Client: The target is phosphatidylinositol 3-kinase regulatory subunit gamma-like isoform X1, from Haliotis: MHANGVKSSDDNMSDSHSYWAAIYYNSSNRDKANDIIRQLAEDGVFLVRDGTQGDKVLVVYADNKPRKFRIENVQGKYCLESNHEVVYSSVEELLHYYYTTFLPHYNVYLTTPFQLHPRFSSDMMW

The starting nanobody, numbered sequentially, is: QVQLQESGGGLVQAGGSLRLSCAASGSISSIDLMGWYRQAPGKQRELVAAINSGGQPEYANSVKGRFTISRDNAANTVYLQMNSLKPEDTAVYYCNVREISSNLLPDDYWGQGTQVTVSS

Predicted starting complex, target first:
């Protein structure tokens, strides 16, 4: 029990359900989603919300503003609308790719799910 | 626990060069990204350069052509060669190591920072 487990302090998110709890903004209020990301104001901090067409939208702080990336789903294959060359079988895998590769049009990696950011508080959601 | 050992900072004249290094040790299963961020007084920490496990580098626009990042995967060490240094490069430089855990969340580890001061 005394072995230092690599990454053990961050393993409180144990599956895909826990991952979505950290990244998903469960509201159609787009202005509030932008406000959360703007208030955190750190490159790469992000959330995922629902879009108006049954799609998902990735909102990321980049170039001093919240930036939106539509996540397309074509027959169970997911990509960003702005980069059809990168395609995965799940949103989670797609986001994983962008942790280590710049987002389209910005020199920013995804970094921190919004609910895990040290300055996030539930007060920001109202 | 992951430990990061940074070295190579200091004082240098404009136009000079420095080489930063950062060695990661401890209980690390994989290193998906290694890189350098910097923070000048009154400014937010910003990415300088990073390199993924496949060896693909990315650079901030302000350092392209002057800085070169490389990594030694066997030694878990990242290097930043900084050439043609300018006073605007003055900052504390922080090593960053990223692992992506089995639960798909990124884990970031940070060095203590090393001062780079470029005098005119």
């Amino acid at each position: 029990m005394h072995a230092n487990g690599v990454k053990s302090s961050d393993d409180n998110m144990s599956d895909s359900h826990s991952y979505w709890a950290a990244i998903y903004y469960n509201s159609s209020n787009r202005d509030k989603a932008n406000d959360i990301i703007r208030q955190l104001a750190e490159d790469g901090v992000f959330l995922v919300r629902d879009g108006t067409q049954g799609d998902k939208v990735l909102v990321v702080y980049a170039d001093n503003k919240p930036r939106k990336f539509r996540i397309e789903n074509v027959q169970g294959k997911y990509c960003l609308e702005s980069n059809h060359e990168v395609v995965y079988s799940s949103v989670e895998e797609l986001l994983h790719y962008y942790y280590t590769t710049f987002l389209p049009h910005y020199n920013v990696y995804l970094t921190t799910p919004f609910q895990l950011h040290p300055r996030f508080s539930s007060d920001m959601m109202w | 626990q992951v430990q990061l050992q940074e070295s190579g900072g200091g004082l240098v004249q404009a136009g000079g060069s420095l080489r930063l290094s950062c060695a990661a040790s401890g209980s690390i299963s994989s290193i998906d990204l290694m890189g350098w961020y910097r923070q000048a007084p009154g400014k937010q920490r910003e990415l300088v350069a990073a390199i993924n496990s496949g060896g693909q580098p990315e650079y901030a626009n302000s350092v392209k052509g002057r800085f070169t990042i490389s990594r030694d995967n066997a030694a878990n060490t990242v290097y930043l060669q900084m050439n043609s240094l300018k006073p605007e490069d003055t900052a504390v430089y922080y090593c960053n190591v990223r692992e992506i855990s089995s639960n798909l969340l990124p884990d970031d580890y940070w060095g203590q920072g090393t001062q780079v001061t470029v005098s005119s």

Consultant: All structures and outcomes here are computed predictions, not measurements.

Client: Take Ala50Leu + Leu105His + Asp107Asn. In the binder's CDR2, Ala50 rests on target Tyr109. In CDR3, Leu105 contacts target Met13, Tyr19 and Leu116, while Asp107 grazes target Lys7. Is predicted binding better, worse or the same?

Consultant: Worse, with no reliable placement on the target. Crowding at 50 or lost hydrophobic contact at 105 could be responsible, but the swaps cannot be separated.

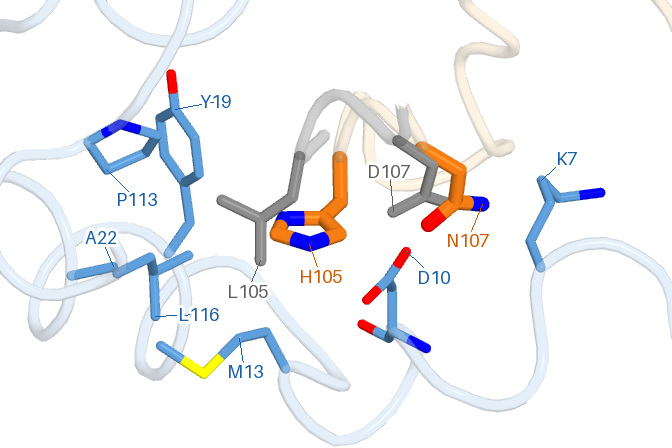
Leu105His + Asp107Asn overlaid on the earlier pose near target Lys7, Met13, Tyr19 and Leu116, with old side chains gray, new ones orange and target residues blue. The close-ups each come from a single predicted structure, whose polar contacts are dashed; the discussion ignores those that don't recur across predictions.

Client: Binder Leu33, in CDR1, lies against target Thr100 and Tyr109. Does Leu33Ile disrupt association?

Consultant: Yes, association is predicted to suffer, and the pose becomes uncertain. Isoleucine is just as hydrophobic but branches nearer the backbone, so shape probably matters here.

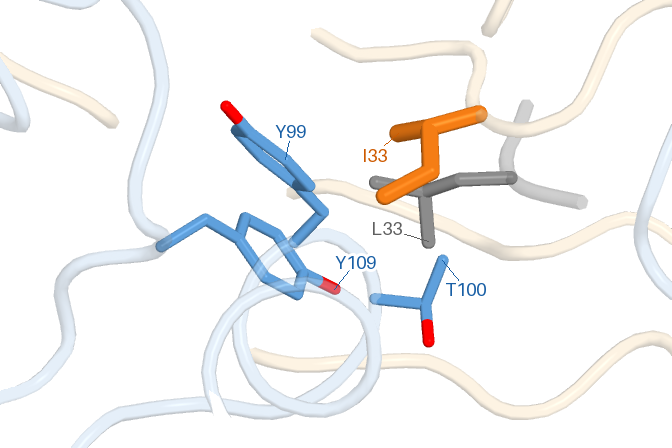
Leu33Ile beside target Tyr99, Thr100 and Tyr109.

Client: Predict the outcome of Ser29Trp + Leu33Lys. This replaces the same leucine, plus a CDR1 serine with no lasting target contact.

Consultant: Complex formation is predicted to be disfavoured, again without a dependable pose. Lysine may fit leucine's spot poorly and brings a charge, though the tryptophan could also contribute. The starting sequence remains the working design.

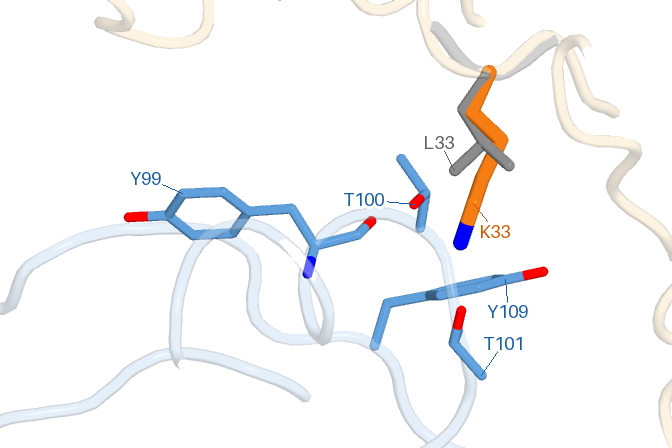
Leu33Lys overlaid on the earlier pose near target Thr100 and Tyr109.

Client: How does Glu58Asp + Asn103Gln + Pro106Arg compare? Binder Glu58, in CDR2, rests on target Phe102 and Tyr109. In CDR3, Asn103 contacts target Met13 and Ser14, hydrogen-bonding to the Met13 backbone, and Pro106 sits on target Tyr99 and Pro113.

Consultant: Better in predicted binding, so it becomes the working design. Asp58 keeps both aromatic contacts and adds a hydrogen bond to Tyr109. Gln103 only brushes target Tyr19, while Arg106 lies along target Thr111 and bonds to its backbone and to target Thr112.

The pose shifts, too. Binder Leu104 gains contact with target His96 and a backbone bond to Tyr99, while binder Leu47 leaves Tyr109 and binder Arg98 loses its bonds to the backbones of target Tyr99 and Leu110. The new polar contacts may outweigh those losses, but this design alone credits no single swap.

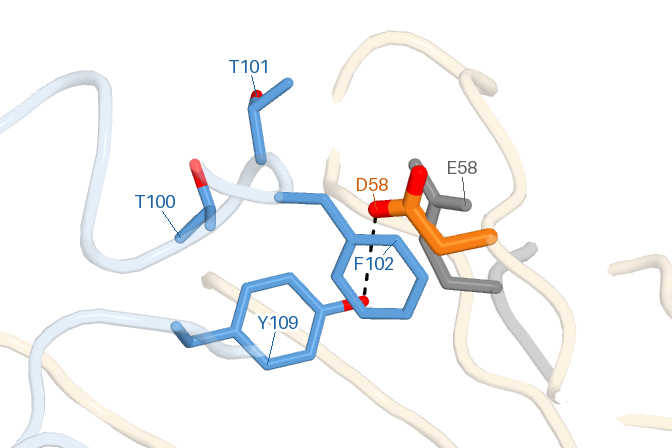
Glu58Asp beside target Phe102 and Tyr109.

Client: Does Arg106Pro alone, replacing the arginine that bonds to target Thr111 and Thr112, disrupt association?

Consultant: Yes, the prediction is weaker association, so arginine stays. Proline contacts target Tyr99 but cannot donate hydrogen bonds. Binder Arg98 recovers both its bonds and binder Leu105 contacts target Tyr19, while binder Asn52 loses its bond to the target Thr100 backbone. Arginine's reach to the threonines probably supplied part of the previous gain.

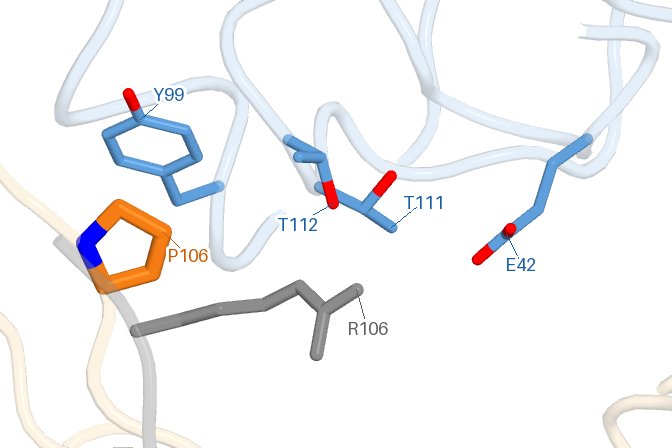
Arg106Pro near target Tyr99, Thr111 and Thr112.

Client: What is the outcome of Ser102Arg? This CDR3 serine has no consistent contact with the target.

Consultant: Complex formation is predicted to be strongly favoured, and the swap is carried forward. Arg102 only skims target Tyr19 and Glu92. Binder Ile100 gains a backbone bond to target His96 and binder Leu104 reaches target Leu95, though binder Asn52 loses its bond to target Thr100. Attraction to the acidic Glu92 may help seat the loop, but arginine's own contacts hardly explain so large a gain.

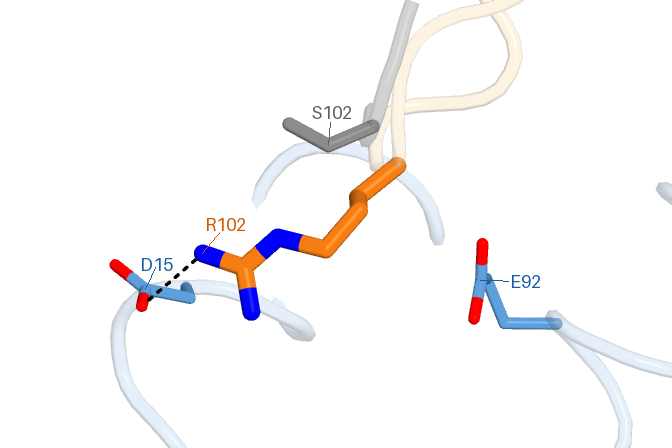
Ser102Arg near target Asp15 and Glu92.

Client: Binder Ile100, in CDR3, lies on target His96 and Tyr99, with that backbone bond to His96. Is Ile100Val better, worse or the same?

Consultant: Better in predicted binding, and valine joins the working design. It keeps all those contacts. Binder Arg98 regains its bond to the Tyr99 backbone and binder Arg106 settles against Tyr99, while binder Gln56 loses a bond to target Tyr97. Trimming one carbon may let the loop sit more comfortably on this helix.

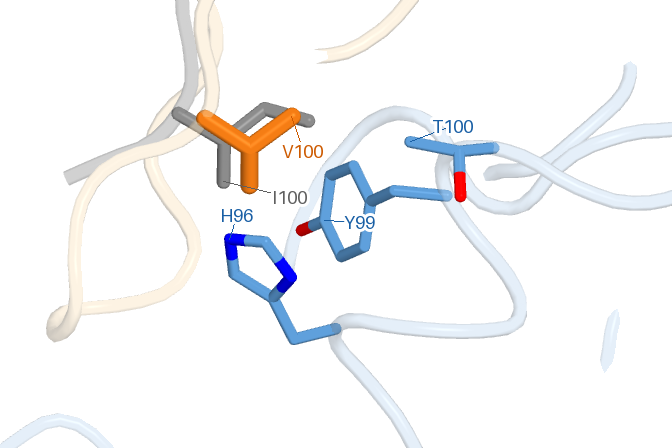
Ile100Val beside target His96, Tyr99 and Thr100.

Client: Binder Leu104, in CDR3, nestles among target Tyr19, Glu92, Leu95, His96 and Tyr99, and its backbone bonds to Tyr99. Does Leu104Phe disrupt association?

Consultant: Yes, severely, in the prediction. The ring keeps those neighbours and also reaches target Ile23, Phe46 and Pro113, but the backbone bond goes, as does binder Arg98's bond to Tyr99. The pocket may take a ring only by unsettling the loop. Touching more residues need not mean fitting better.

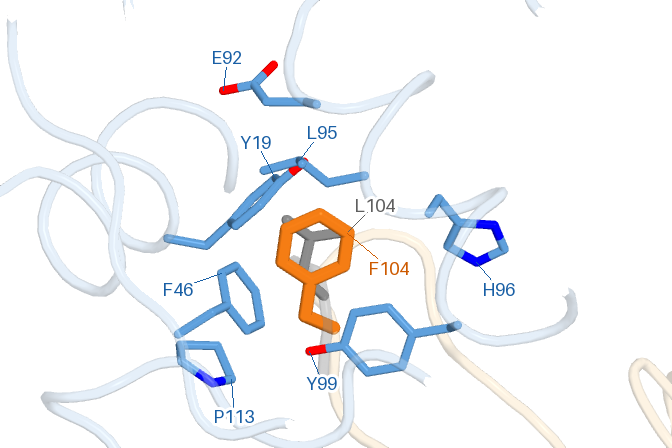
Leu104Phe among target Tyr19, Phe46, Leu95, His96, Tyr99 and Pro113.

Client: Predict the effect of Ala50Tyr, where the binder's alanine now only grazes target Tyr109.

Consultant: Complex formation is predicted to be strongly disfavoured, with no trustworthy pose. There is probably little room beside Tyr109, which would also fit the earlier design containing Ala50Leu.

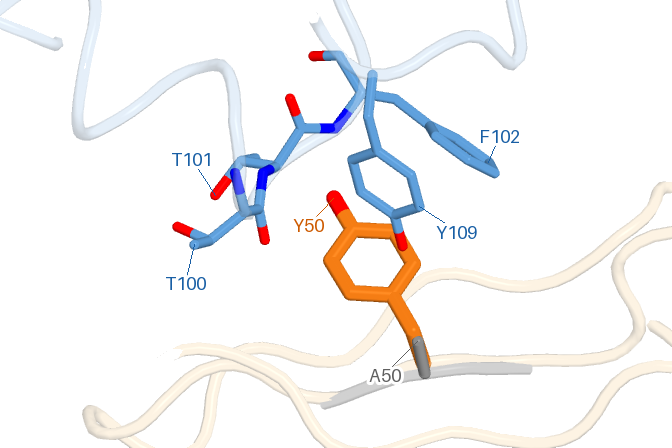
Ala50Tyr overlaid on the earlier pose near target Phe102 and Tyr109.

Client: Binder Ser101, in CDR3, lightly touches target Glu92 and His96. How does Ser101Thr compare?

Consultant: About the same in predicted binding, so serine stays. Threonine makes the same faint contacts, and its extra methyl apparently finds little to engage.

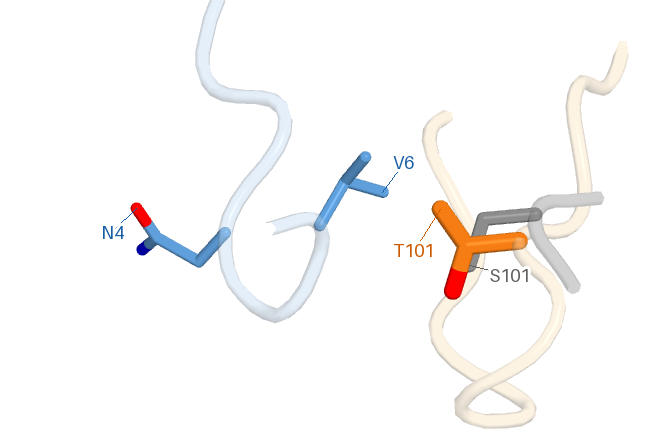
Ser101Thr near target Asn4 and Val6.

Client: Does Val100Ala + Arg102Pro + Leu104Val disrupt association? Binder Val100 and Leu104 both grip target His96 and Tyr99, with Arg102 at the edge by target Tyr19 and Glu92.

Consultant: Yes, predicted association is far weaker, and the binder's placement is unclear. Shrinking both hydrophobic side chains may leave gaps, while proline removes a charge and constrains the backbone. Their separate shares are unknown.

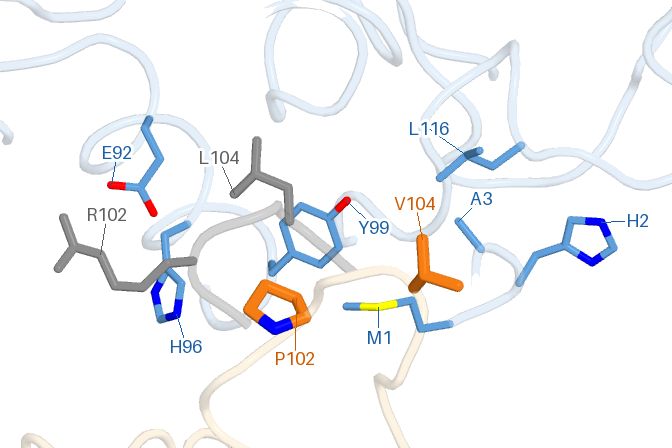
Leu104Val + Arg102Pro overlaid on the earlier pose near target Glu92, His96 and Tyr99.

Client: What happens with Arg102Gly + Gln103Asn? Both binder residues brush target Tyr19, and the arginine also brushes target Glu92.

Consultant: Complex formation is predicted to be heavily disfavoured, with no settled pose. Glycine drops the charge and may loosen the loop. That fits arginine's earlier benefit, although the shorter side chain at 103 may share the blame.

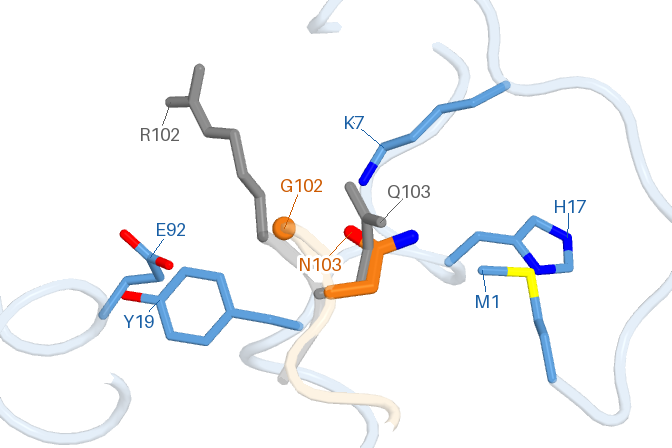
Gln103Asn + Arg102Gly overlaid on the earlier pose near target Tyr19 and Glu92.

Client: Is Glu99Lys + Leu105Ile better, worse or the same? In CDR3, Glu99 has no regular target contact, and Leu105 now just skims target Leu116.

Consultant: Better in predicted binding, and both swaps enter the working design. Ile105 sits properly against Leu116, binder Gln103 bonds to target Ser18, and binder Arg106 regains its bond to target Thr112. Lys99 still has no stable partner. Closer hydrophobic contact is a plausible reason, but the charge reversal could matter too.

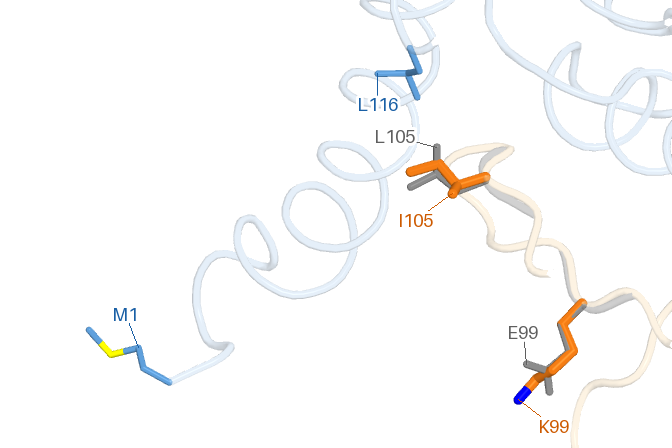
Leu105Ile + Glu99Lys with target Met1 and Leu116.

Client: Does Ser101His + Arg102Pro disrupt association? Binder Ser101 grazes target Glu92 and His96, and Arg102 grazes target Tyr19 and Glu92.

Consultant: Yes, association is predicted to weaken. His101 makes a backbone bond to His96, but binder Val100 loses its own, and Pro102 merely brushes Glu92 and His96. Binder Ile105 leaves target Leu116 and binder Asn52 leaves target Thr100. New contacts, including binder Arg98's bond to the target Leu110 backbone, apparently fail to compensate. The loop may be rearranging, through either swap or both.

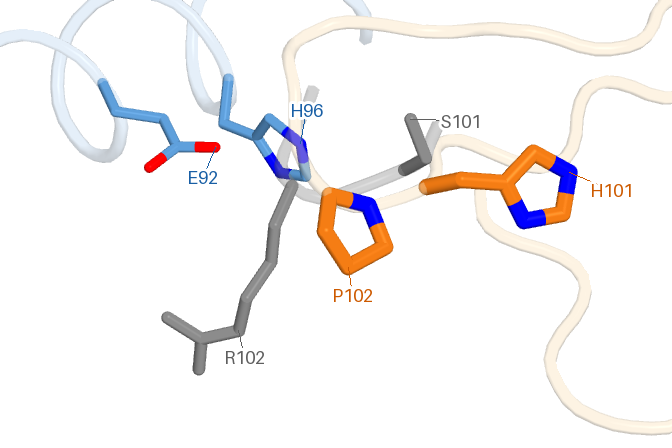
Ser101His + Arg102Pro beside target Glu92 and His96.

Client: Predict the outcome of Asp58Trp + Val100Phe + Ile105Phe. Binder Asp58 contacts target Phe102 and Tyr109, bonding to the former's backbone and to the latter. Val100 lies on target His96 and Tyr99, and Ile105 on target Leu116.

Consultant: Complex formation is predicted to be sharply disfavoured, and no convincing pose emerges. Tryptophan cannot accept aspartate's hydrogen bonds, and any of the larger side chains could crowd the interface.

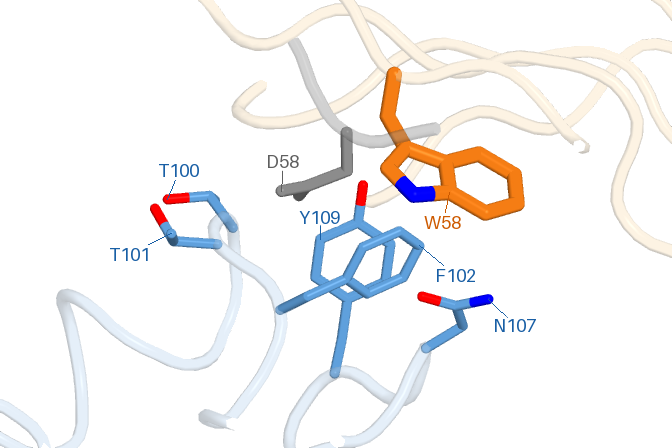
Asp58Trp overlaid on target-side neighbours Phe102, Asn107 and Tyr109.

Client: How does Leu104Phe compare now that the working design has Lys99 and Ile105? The leucine still sits among target Tyr19, Glu92, Leu95, His96 and Tyr99.

Consultant: Far worse in predicted binding. The ring adds target Ile23 and Pro113 and this time keeps the backbone bond to Tyr99, so losing that bond cannot be the whole explanation. Binder Arg98 again loses its bond to Tyr99, binder Arg106 comes off Tyr99, and binder Ile105 comes off target Leu116. Both results suggest that the ring displaces its neighbours.

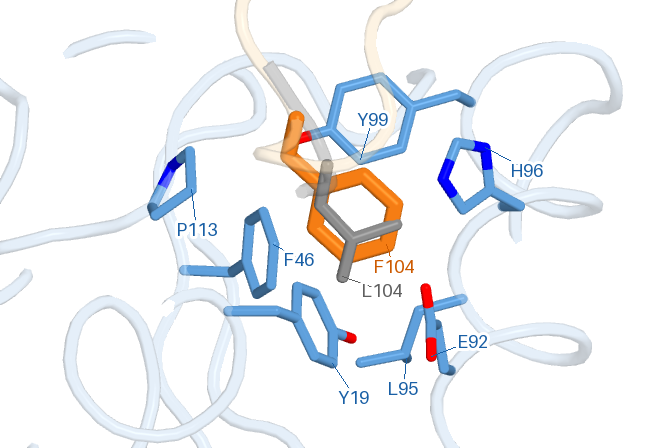
Leu104Phe among target Tyr19, Leu95, His96, Tyr99 and Pro113.

Client: Binder Tyr59, in CDR2, lightly touches target Phe102 and Asn107. Does Tyr59His disrupt association?

Consultant: No, predicted association is essentially unaffected, and tyrosine stays. Histidine makes the same glancing contacts, suggesting this side chain contributes little.

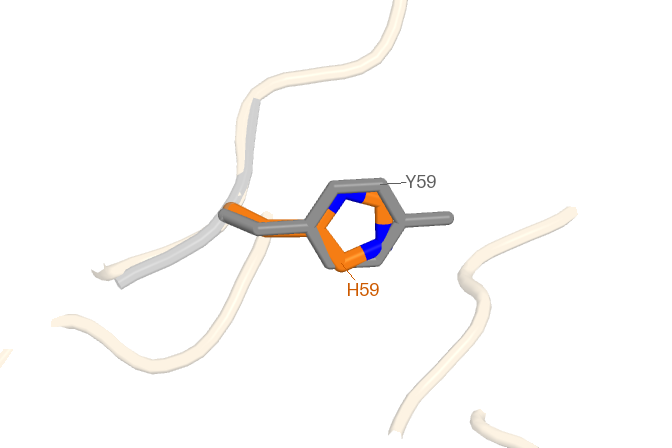
Tyr59His, with no target residue close enough to be drawn.

Client: Which design is best overall?

Consultant: It carries Glu58Asp + Glu99Lys + Ile100Val + Ser102Arg + Asn103Gln + Leu105Ile + Pro106Arg, and is predicted to bind far better than the start, with a confidently modelled interface: QVQLQESGGGLVQAGGSLRLSCAASGSISSIDLMGWYRQAPGKQRELVAAINSGGQPDYANSVKGRFTISRDNAANTVYLQMNSLKPEDTAVYYCNVRKVSRQLIRDDYWGQGTQVTVSS

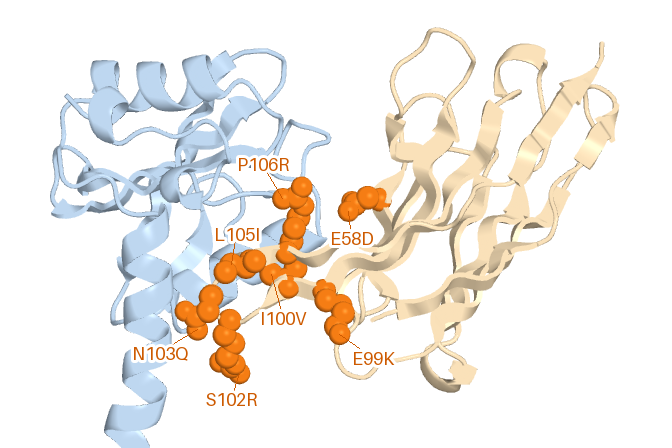
The whole final complex, with the target pale blue, the binder pale orange and side chains that differ from the start as orange spheres.

Client: What does this target want from a binder?

Consultant: The predictions favour closely fitted aliphatic side chains bordered by hydrogen bonds. In CDR3, they favour valine at 100 and leucine at 104 against the target helix bearing His96 and Tyr99, with arginine at 106 reaching target Thr111 and Thr112. Arginine at 102, near target Glu92, is strongly favoured despite little direct contact. Binder Arg98 bonds to the target Tyr99 backbone, while binder Ile105 on target Leu116 and Gln103 at target Ser18 are supported only in combination with other swaps.

Around target Phe102 and Tyr109, the predictions favour leucine at 33 and a small residue at 50, alongside binder Leu47 and the hydrogen-bonding Asp58. Binder Asn52, Gln56 and Asn61 add bonds to target Thr101, Tyr97 and Asn107, respectively. Binder positions 59 and 101 tolerate conservative swaps.

The predictions argue against aromatic rings at 50 or 104, even the modest change to isoleucine at 33, and proline at 106. Designs that give up binder Arg102, or shrink or enlarge several hydrophobic contacts at once, are also predicted to fare poorly.